# Substitutions in a nanobody against a DUF7718 domain-containing protein

The target, a DUF7718 domain-containing protein: MSATEYVVPLGENARKRHYHESEKGKITAFVVQLEVFVNDQWREVIRYDSAHGFAHMDRYYLDGRKVKKDLNLDLSEALTLADEDIKENWKAYQRVFLEGR

The starting nanobody, numbered sequentially along its chain: EVQLVESGGGLVQPGGSLRLSCAASGFRFRISFMSWVRQAPGKGLEWVADILVIIDETYYVDSVKGRFTISRDNAKKSLYLQMNSLRAEDTAVYYCARWSNSDDDGSETLHRGQGTLVTVSS

Backbone model:
């Protein structure tokens, strides 16, 4: 079993948190999430993870709403998608989270 | 290479309807933040509607709420704009657009297609 964990600054008030475990070259668990800094705290904005053994994503809003979506992907595909989504889209996620659009 | 190809524009009378389509390629459509934007003659770009494709979360400018509907088809990698109750002020070139981060300075970049003309006239 191999585990990898790191945090990547994306901008002054945004960061990606990445965690995954692998075993014999297969992803067995992961968490990848976007966090933004607002009102003196880091808030979750979008979180991809493998809780319950399957890949899903949680979408968070400033007002406390949360939406959950099953991805219907294997864990390795979901991990790649999660990293790419946050890399490509974190500014849009931040804008929608803070401004509602 | 990102490609966005709009279609479905044309001439329509006030009160009529049109459905715009956009074929997308060169990026992971399922995780995209997509928009329809428009440019009326002699004016700047105006955002019309946005969609966060993965969860079908949509937003509209006030002037089109209740008349326009943005939607997508993940299998066809296609974005749509259903436009009902069209008015003369809806006359514009409509662009399908994808948001992404800029490589240069970390700002947002809007990548758009060539556009499709919608003319609403008696």
């Amino acid at each position: 079993m191999s585990a990898t964990e790191y945090v990547v600054p994306l901008g002054e008030n945004a960061r990606k948190r990445h965690y995954h475990e692998s075993e014999k070259g297969k992803i067995t668990a992961f968490v990848v999430q976007l966090e933004v800094f607002v009102n003196d705290q880091w808030r979750e904005v979008i979180r991809y993870d493998s809780a319950h053994g399957f890949a899903h994503m949680d979408r968070y809003y400033l007002d406390g709403r949360k939406v959950k979506k099953d991805l219907n992907l294997d864990l390795s595909e979901a991990l790649t998608l999660a990293d790419e989504d946050i890399k490509e889209n974190w500014k849009a996620y931040q804008r929608v989270f803070l401004e509602g659009r | 290479e990102v490609q966005l190809v709009e279609s479905g524009g044309g001439l329509v009378q006030p009160g009529g309807s049109l459905r715009l389509s956009c074929a997308a390629s060169g990026f992971r459509f399922r995780i995209s933040f997509m928009s329809w934007v428009r440019q009326a003659p002699g004016k700047g770009l105006e955002w019309v509607a946005d969609i966060l494709v993965i969860i079908d979360e949509t937003y509209y400018v006030d002037s089109v709420k209740g008349r326009f509907t943005i939607s997508r088809d993940n299998a066809k990698k296609s974005l749509y704009l259903q436009m009902n109750s069209l008015r003369a002020e809806d006359t514009a070139v409509y662009y399908c657009a994808r948001w992404s981060n800029s490589d240069d300075d970390g700002s947002e970049t809007l990548h758009r297609g060539q556009g499709t003309l919608v003319t609403v006239s008696s």

All structures and outcomes here are computed predictions rather than measurements, and real binding may differ.

## 1. F33M, Y59V and R98K

What happens when the binder takes F33M, Y59V and R98K together? The modelled interaction gets weaker, so the starting design remains the current lead.

In the binder, F33 of CDR1 and Y59 of CDR2 both rest against target V96, and neither replacement reaches it. K98 preserves the salt bridge to target E88, but binder D50 loses its bridge to target R101. Uncovering the hydrophobic V96 may be part of the cost.

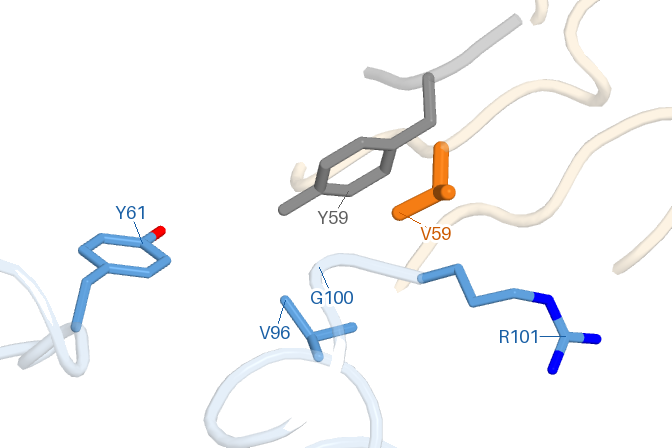
Y59V near target Y61, V96 and R101, with the old side chain gray, the new one orange and target residues blue. Each close-up shows one of several predicted models, with close polar atoms joined by dashes; a bond that most other predictions lack is treated as absent in the text.

## 2. F33M and N101K

How does F33M fare alongside N101K in CDR3? The pair is predicted to weaken binding greatly and is dropped.

In the current lead, binder N101 hydrogen-bonds to the target backbone at K87 and E88. A long lysine may fit poorly so close to the main chain, but the variant cannot be placed reliably, so its contacts are unknown.

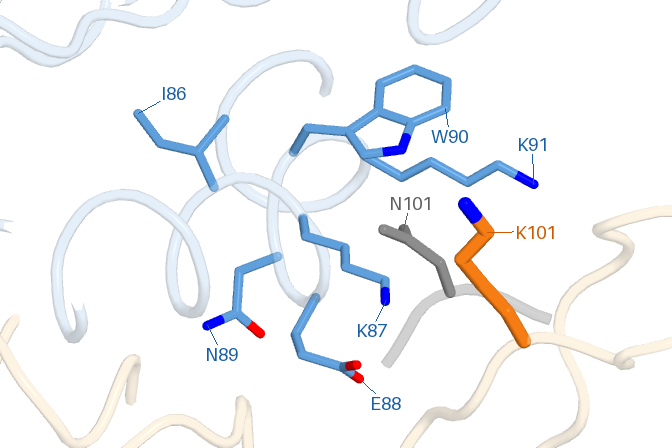
N101K beside target K87, E88 and K91.

## 3. R28L and R30F

What if two CDR1 arginines turn hydrophobic, through R28L and R30F? The change is predicted to be deleterious, and both arginines stay.

Binder R28 forms a salt bridge with target E84, while R30 hydrogen-bonds to the backbone of target L71. Neither new side chain can make such bonds, though the modelled complex is too uncertain to show what they do instead.

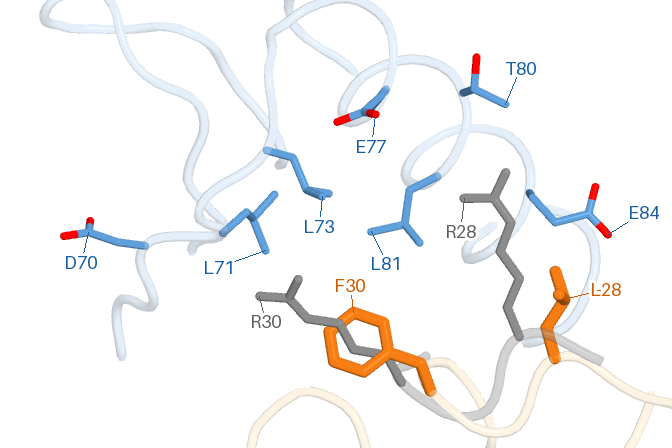
R28L and R30F with target L71, L73 and E84.

## 4. L52G

What does removing a CDR2 side chain with L52G do? It is predicted to strengthen binding, and this variant becomes the current lead.

The leucine's contact with target Y93 disappears, and binder F33 trades target V96 for N89 and Y93. The vacated space may let that ring settle differently, outweighing the contacts CDR1 loses with target L71 and D85.

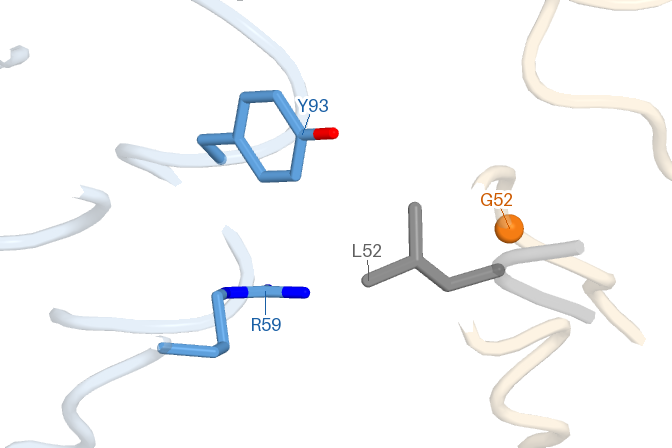
L52G near target R59 and Y93.

## 5. F33Y

Does the single hydroxyl added by F33Y matter? Predicted binding weakens, so the current lead keeps phenylalanine.

Binder F33 lies against target N89, A92 and Y93. Tyrosine makes a backbone hydrogen bond with N89, but of the three it packs only against A92. With glycine at binder position 52, the lost packing seems to count for more than the new bond.

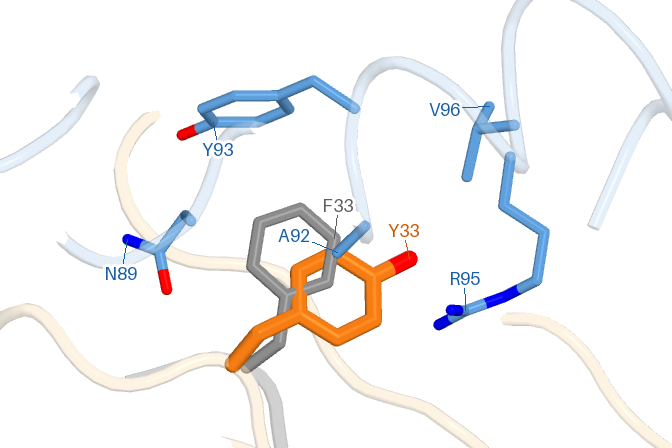
F33Y among target N89, A92 and Y93.

## 6. V53I and S100T

Suppose V53I and S100T each add one carbon: which way does the result go? The modelled interaction weakens, and neither is kept.

Binder I53 reaches target L81 and D85, where valine only grazed the surface, and T100 loses serine's faint contact with target E88. Meanwhile, binder I55 leaves target R59 and V67, and binder Y59 leaves target V96. The added bulk may disturb neighbouring CDR2 contacts.

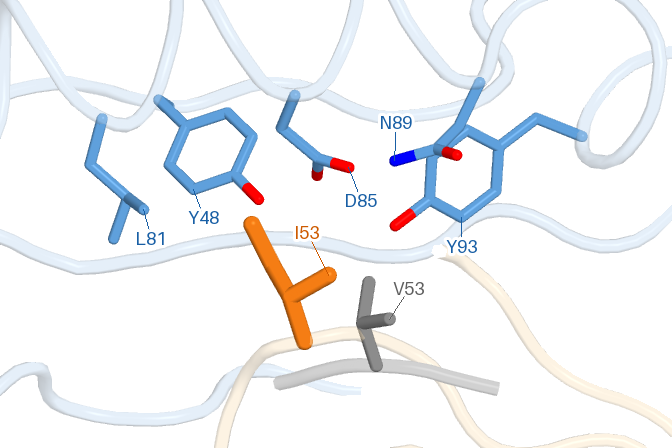
V53I facing target L81, D85 and N89.

## 7. R28N and N101S

What follows from the shorter polar side chains of R28N and N101S? Together they are predicted to be beneficial, and both join the current lead.

Binder N28 gives up the salt bridge to target E84. S101 hydrogen-bonds to the target backbone at E88, W90 and K91, where asparagine bonded at K87 and E88, and binder S100 gains a bond to target E88. Serine plausibly lets CDR3 nestle against the end of this helix, although its effect is not isolated.

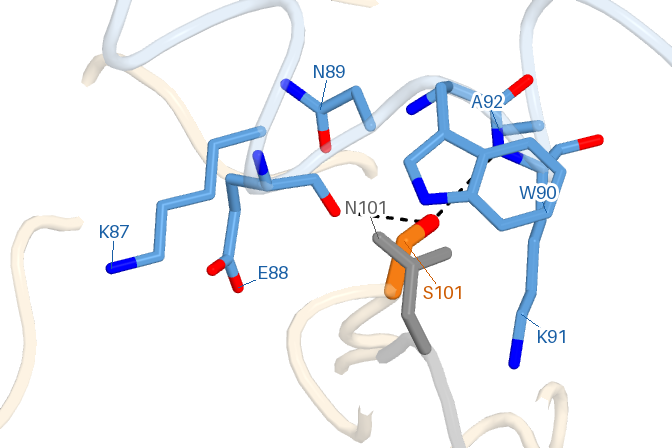
N101S alongside target E88, N89, W90 and K91.

## 8. G52F, I54V and L110A

How do G52F, I54V and L110A act together? The modelled interaction gets stronger, and all three are carried forward.

Binder F52 covers target A92, Y93 and V96, taking over Y93 from binder F33. V54 keeps target L81 and exchanges M57 for D85, while binder I55 picks up target I46 and M57. Binder position 110 makes no lasting contact either way. Since glycine outperformed leucine at 52, any benefit there probably reflects the ring's shape and reach more than bulk alone.

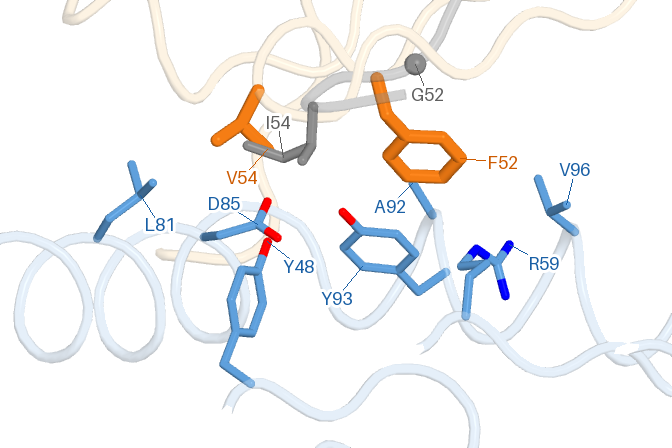
G52F and I54V with target L81, D85, A92, Y93 and V96.

## 9. R30K, F33Y and F52I

What would you expect from R30K, F33Y and F52I? This set is predicted to weaken binding, leaving the current lead unchanged.

Binder Y33 gains a hydrogen bond to target R95, but I52 holds only target Y93, releasing A92 and V96. Binder position 30 has little contact to lose. A branched side chain seems a poor substitute for the flat ring at 52.

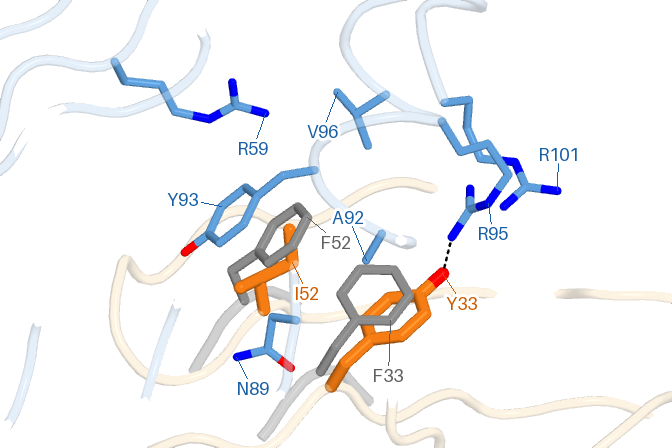
F52I and F33Y near target A92, Y93, R95 and V96.

## 10. F52P, Y59F and G106A

Where do F52P, Y59F and G106A take the design? The modelled interaction gets much weaker, and the variant is set aside.

Proline loses the ring's hydrophobic contacts. Binder F59, lacking a hydroxyl, no longer bonds to target R59 and also leaves target V96, while binder A106 loses the backbone bond to target K91. The nanobody shifts on the target, and the cost cannot be assigned to one substitution.

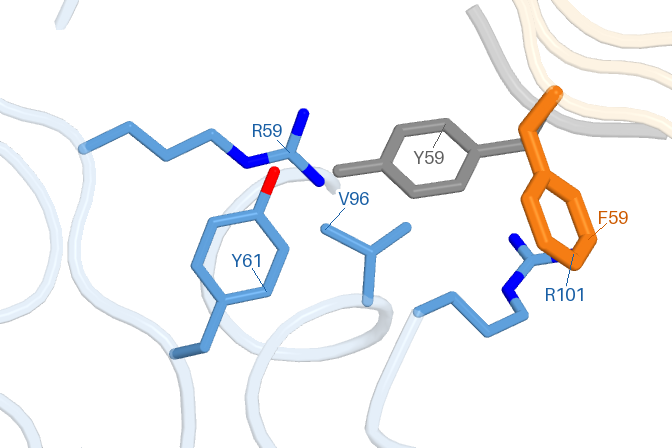
Y59F beside target R59, Y61, V96 and R101.

## 11. I31L and I55L

Does moving a side-chain branch, as I31L and I55L do, make a difference? It is predicted to be strongly deleterious, so both isoleucines remain.

Binder L31 exchanges target E88 for L81. L55 keeps target M57 but leaves I46 and Y93 for R59, V67 and K69. Trading a hydrophobic site for more charged surroundings may hurt, although the contacts do not fully explain so large an effect.

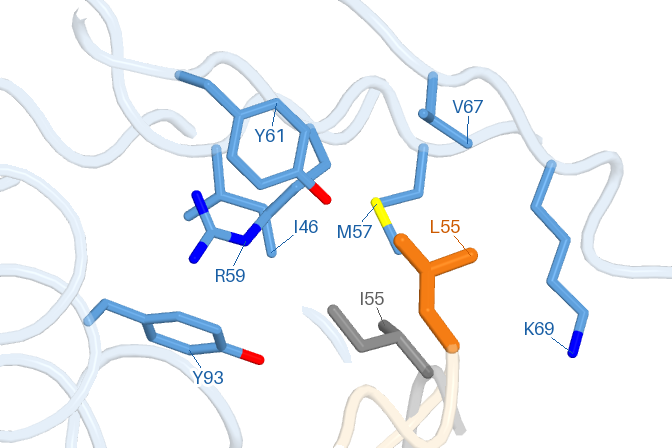
I55L among target I46, M57, R59, V67, K69 and Y93.

## 12. R98Y and E108F

What if R98Y and E108F replace two CDR3 charges with rings? The pair is predicted to be neutral and is not adopted.

Salt bridges to target E88 and R95 disappear. However, binder Y98 hydrogen-bonds to that same glutamate, and F108 lies against target A92 and R95, which may compensate.

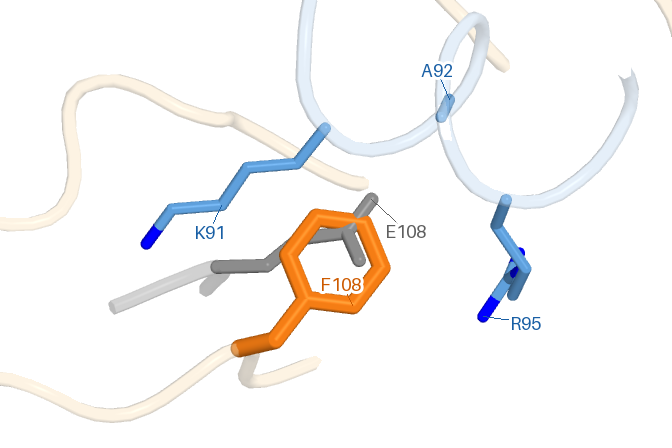
E108F next to target K91, A92 and R95.

## 13. R30S, S32K and E108R

How does the target respond when R30S, S32K and E108R redistribute charge? Binding is predicted to weaken, and the current lead stands.

Binder R108 puts a positive charge beside target R95, where glutamate made a salt bridge, so repulsion is a likely contributor. Binder K32 pairs with target E88, but binder R98 loses its own bridge there. S30 makes no consistent target contact.

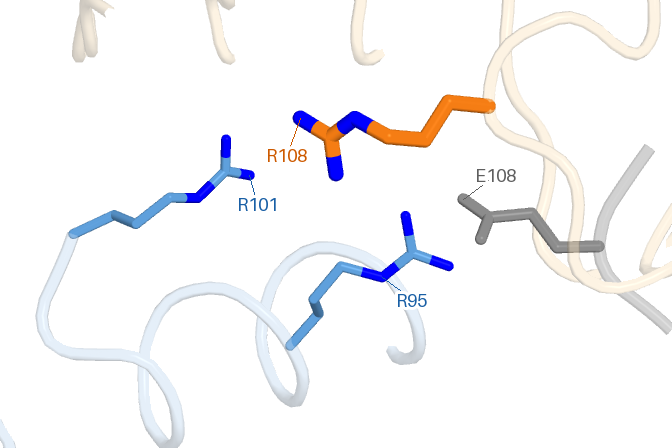
E108R near target R95 and R101, with the old binder overlaid on the new pose.

## 14. D56G, S100T and S107D

What comes of D56G, S100T and S107D? The modelled interaction is essentially unchanged, and none is carried forward.

Binder T100 keeps the hydrogen bond to target E88. G56 removes only a glancing contact with target K69, and D107 loses a backbone bond to target K91, apparently at little net cost.

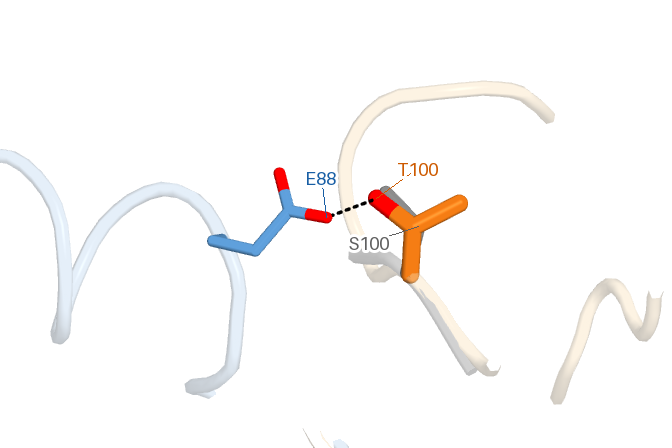
S100T with target E88.

## 15. I55Y and Y59D

And if CDR2 gains one tyrosine and loses another, through I55Y and Y59D? The predicted effect is neutral, so the current lead is retained.

Binder Y55 still reaches target I46 and M57, whereas leucine lost I46. Binder D59 gives up target V96 and the bond to target R59, but forms a salt bridge with target R101. Each change may be tolerated, or their effects may cancel.

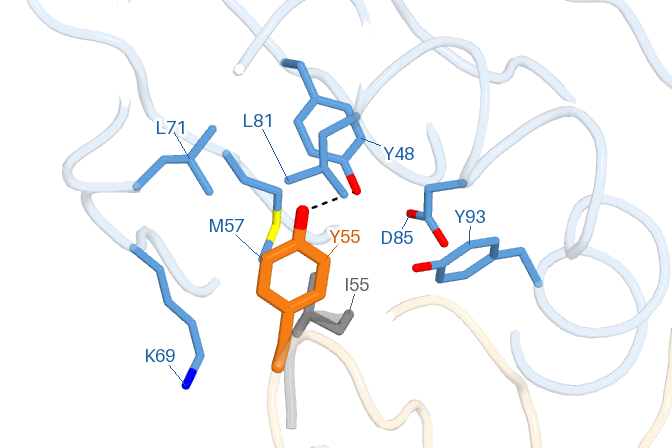
I55Y near target M57, K69 and Y93.

## 16. F33Y, W99I and S107D

What does F33Y do in the company of W99I and S107D? The combination is predicted to strengthen binding and becomes the current lead.

Binder Y33 keeps target A92 and adds a hydrogen bond to target R95. I99, like tryptophan, only brushes target E88 and N89, and D107 retains the backbone bond to target K91. Binder N28 also gains a bond to target E84. Unlike the earlier F33Y variants, this one has F52 covering target Y93 and V96, which may make the hydroxyl useful, though no substitution can take sole credit.

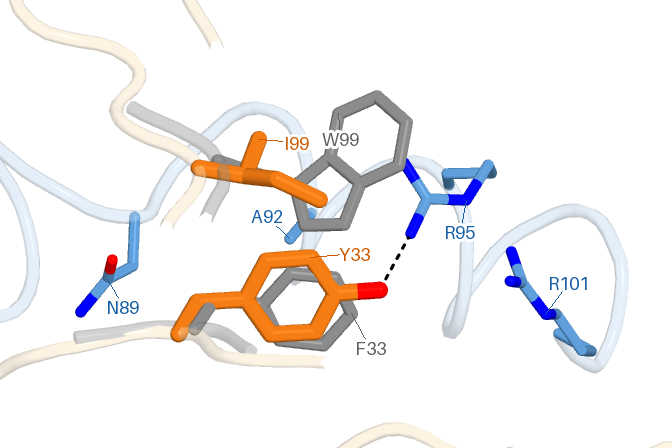
F33Y and W99I with target N89, A92 and R95.

## What this target wants from a binder

Variant 16 is the best overall and is predicted to bind far more strongly than the start. It carries R28N, F33Y, L52F, I54V, W99I, N101S, S107D and L110A.

Its sequence: EVQLVESGGGLVQPGGSLRLSCAASGFNFRISYMSWVRQAPGKGLEWVADIFVVIDETYYVDSVKGRFTISRDNAKKSLYLQMNSLRAEDTAVYYCARISSSDDDGDETAHRGQGTLVTVSS

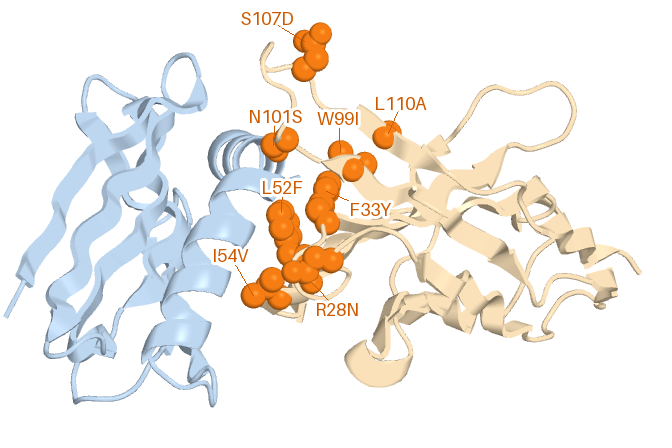
The final complex, with the target pale blue, the binder pale orange and side chains that differ from the start as orange spheres.

The predictions favor a closely fitted hydrophobic centre. Phenylalanine at binder position 52 covers target A92, Y93 and V96, and in its presence tyrosine suits position 33. Isoleucine at 31 and valine at 54 meet the helix around target L81, while isoleucine, or perhaps tyrosine, at 55 reaches target I46 and M57.

Around that centre, they favor small polar CDR3 residues, with serine at 101 bonding to the target backbone at E88, W90 and K91. Binder D50, E57, R98 and E108 complement target R101, R59, E88 and R95 respectively, although aromatic contacts can stand in for the last two pairs.

They disfavor leucines at binder positions 31 and 55, methionine at 33, leucine, isoleucine or proline at 52, hydrophobic residues at 28 and 30, extra bulk at 53, and positive charge at 101 or 108. Most of these appear only in combinations, so their individual costs remain inferences.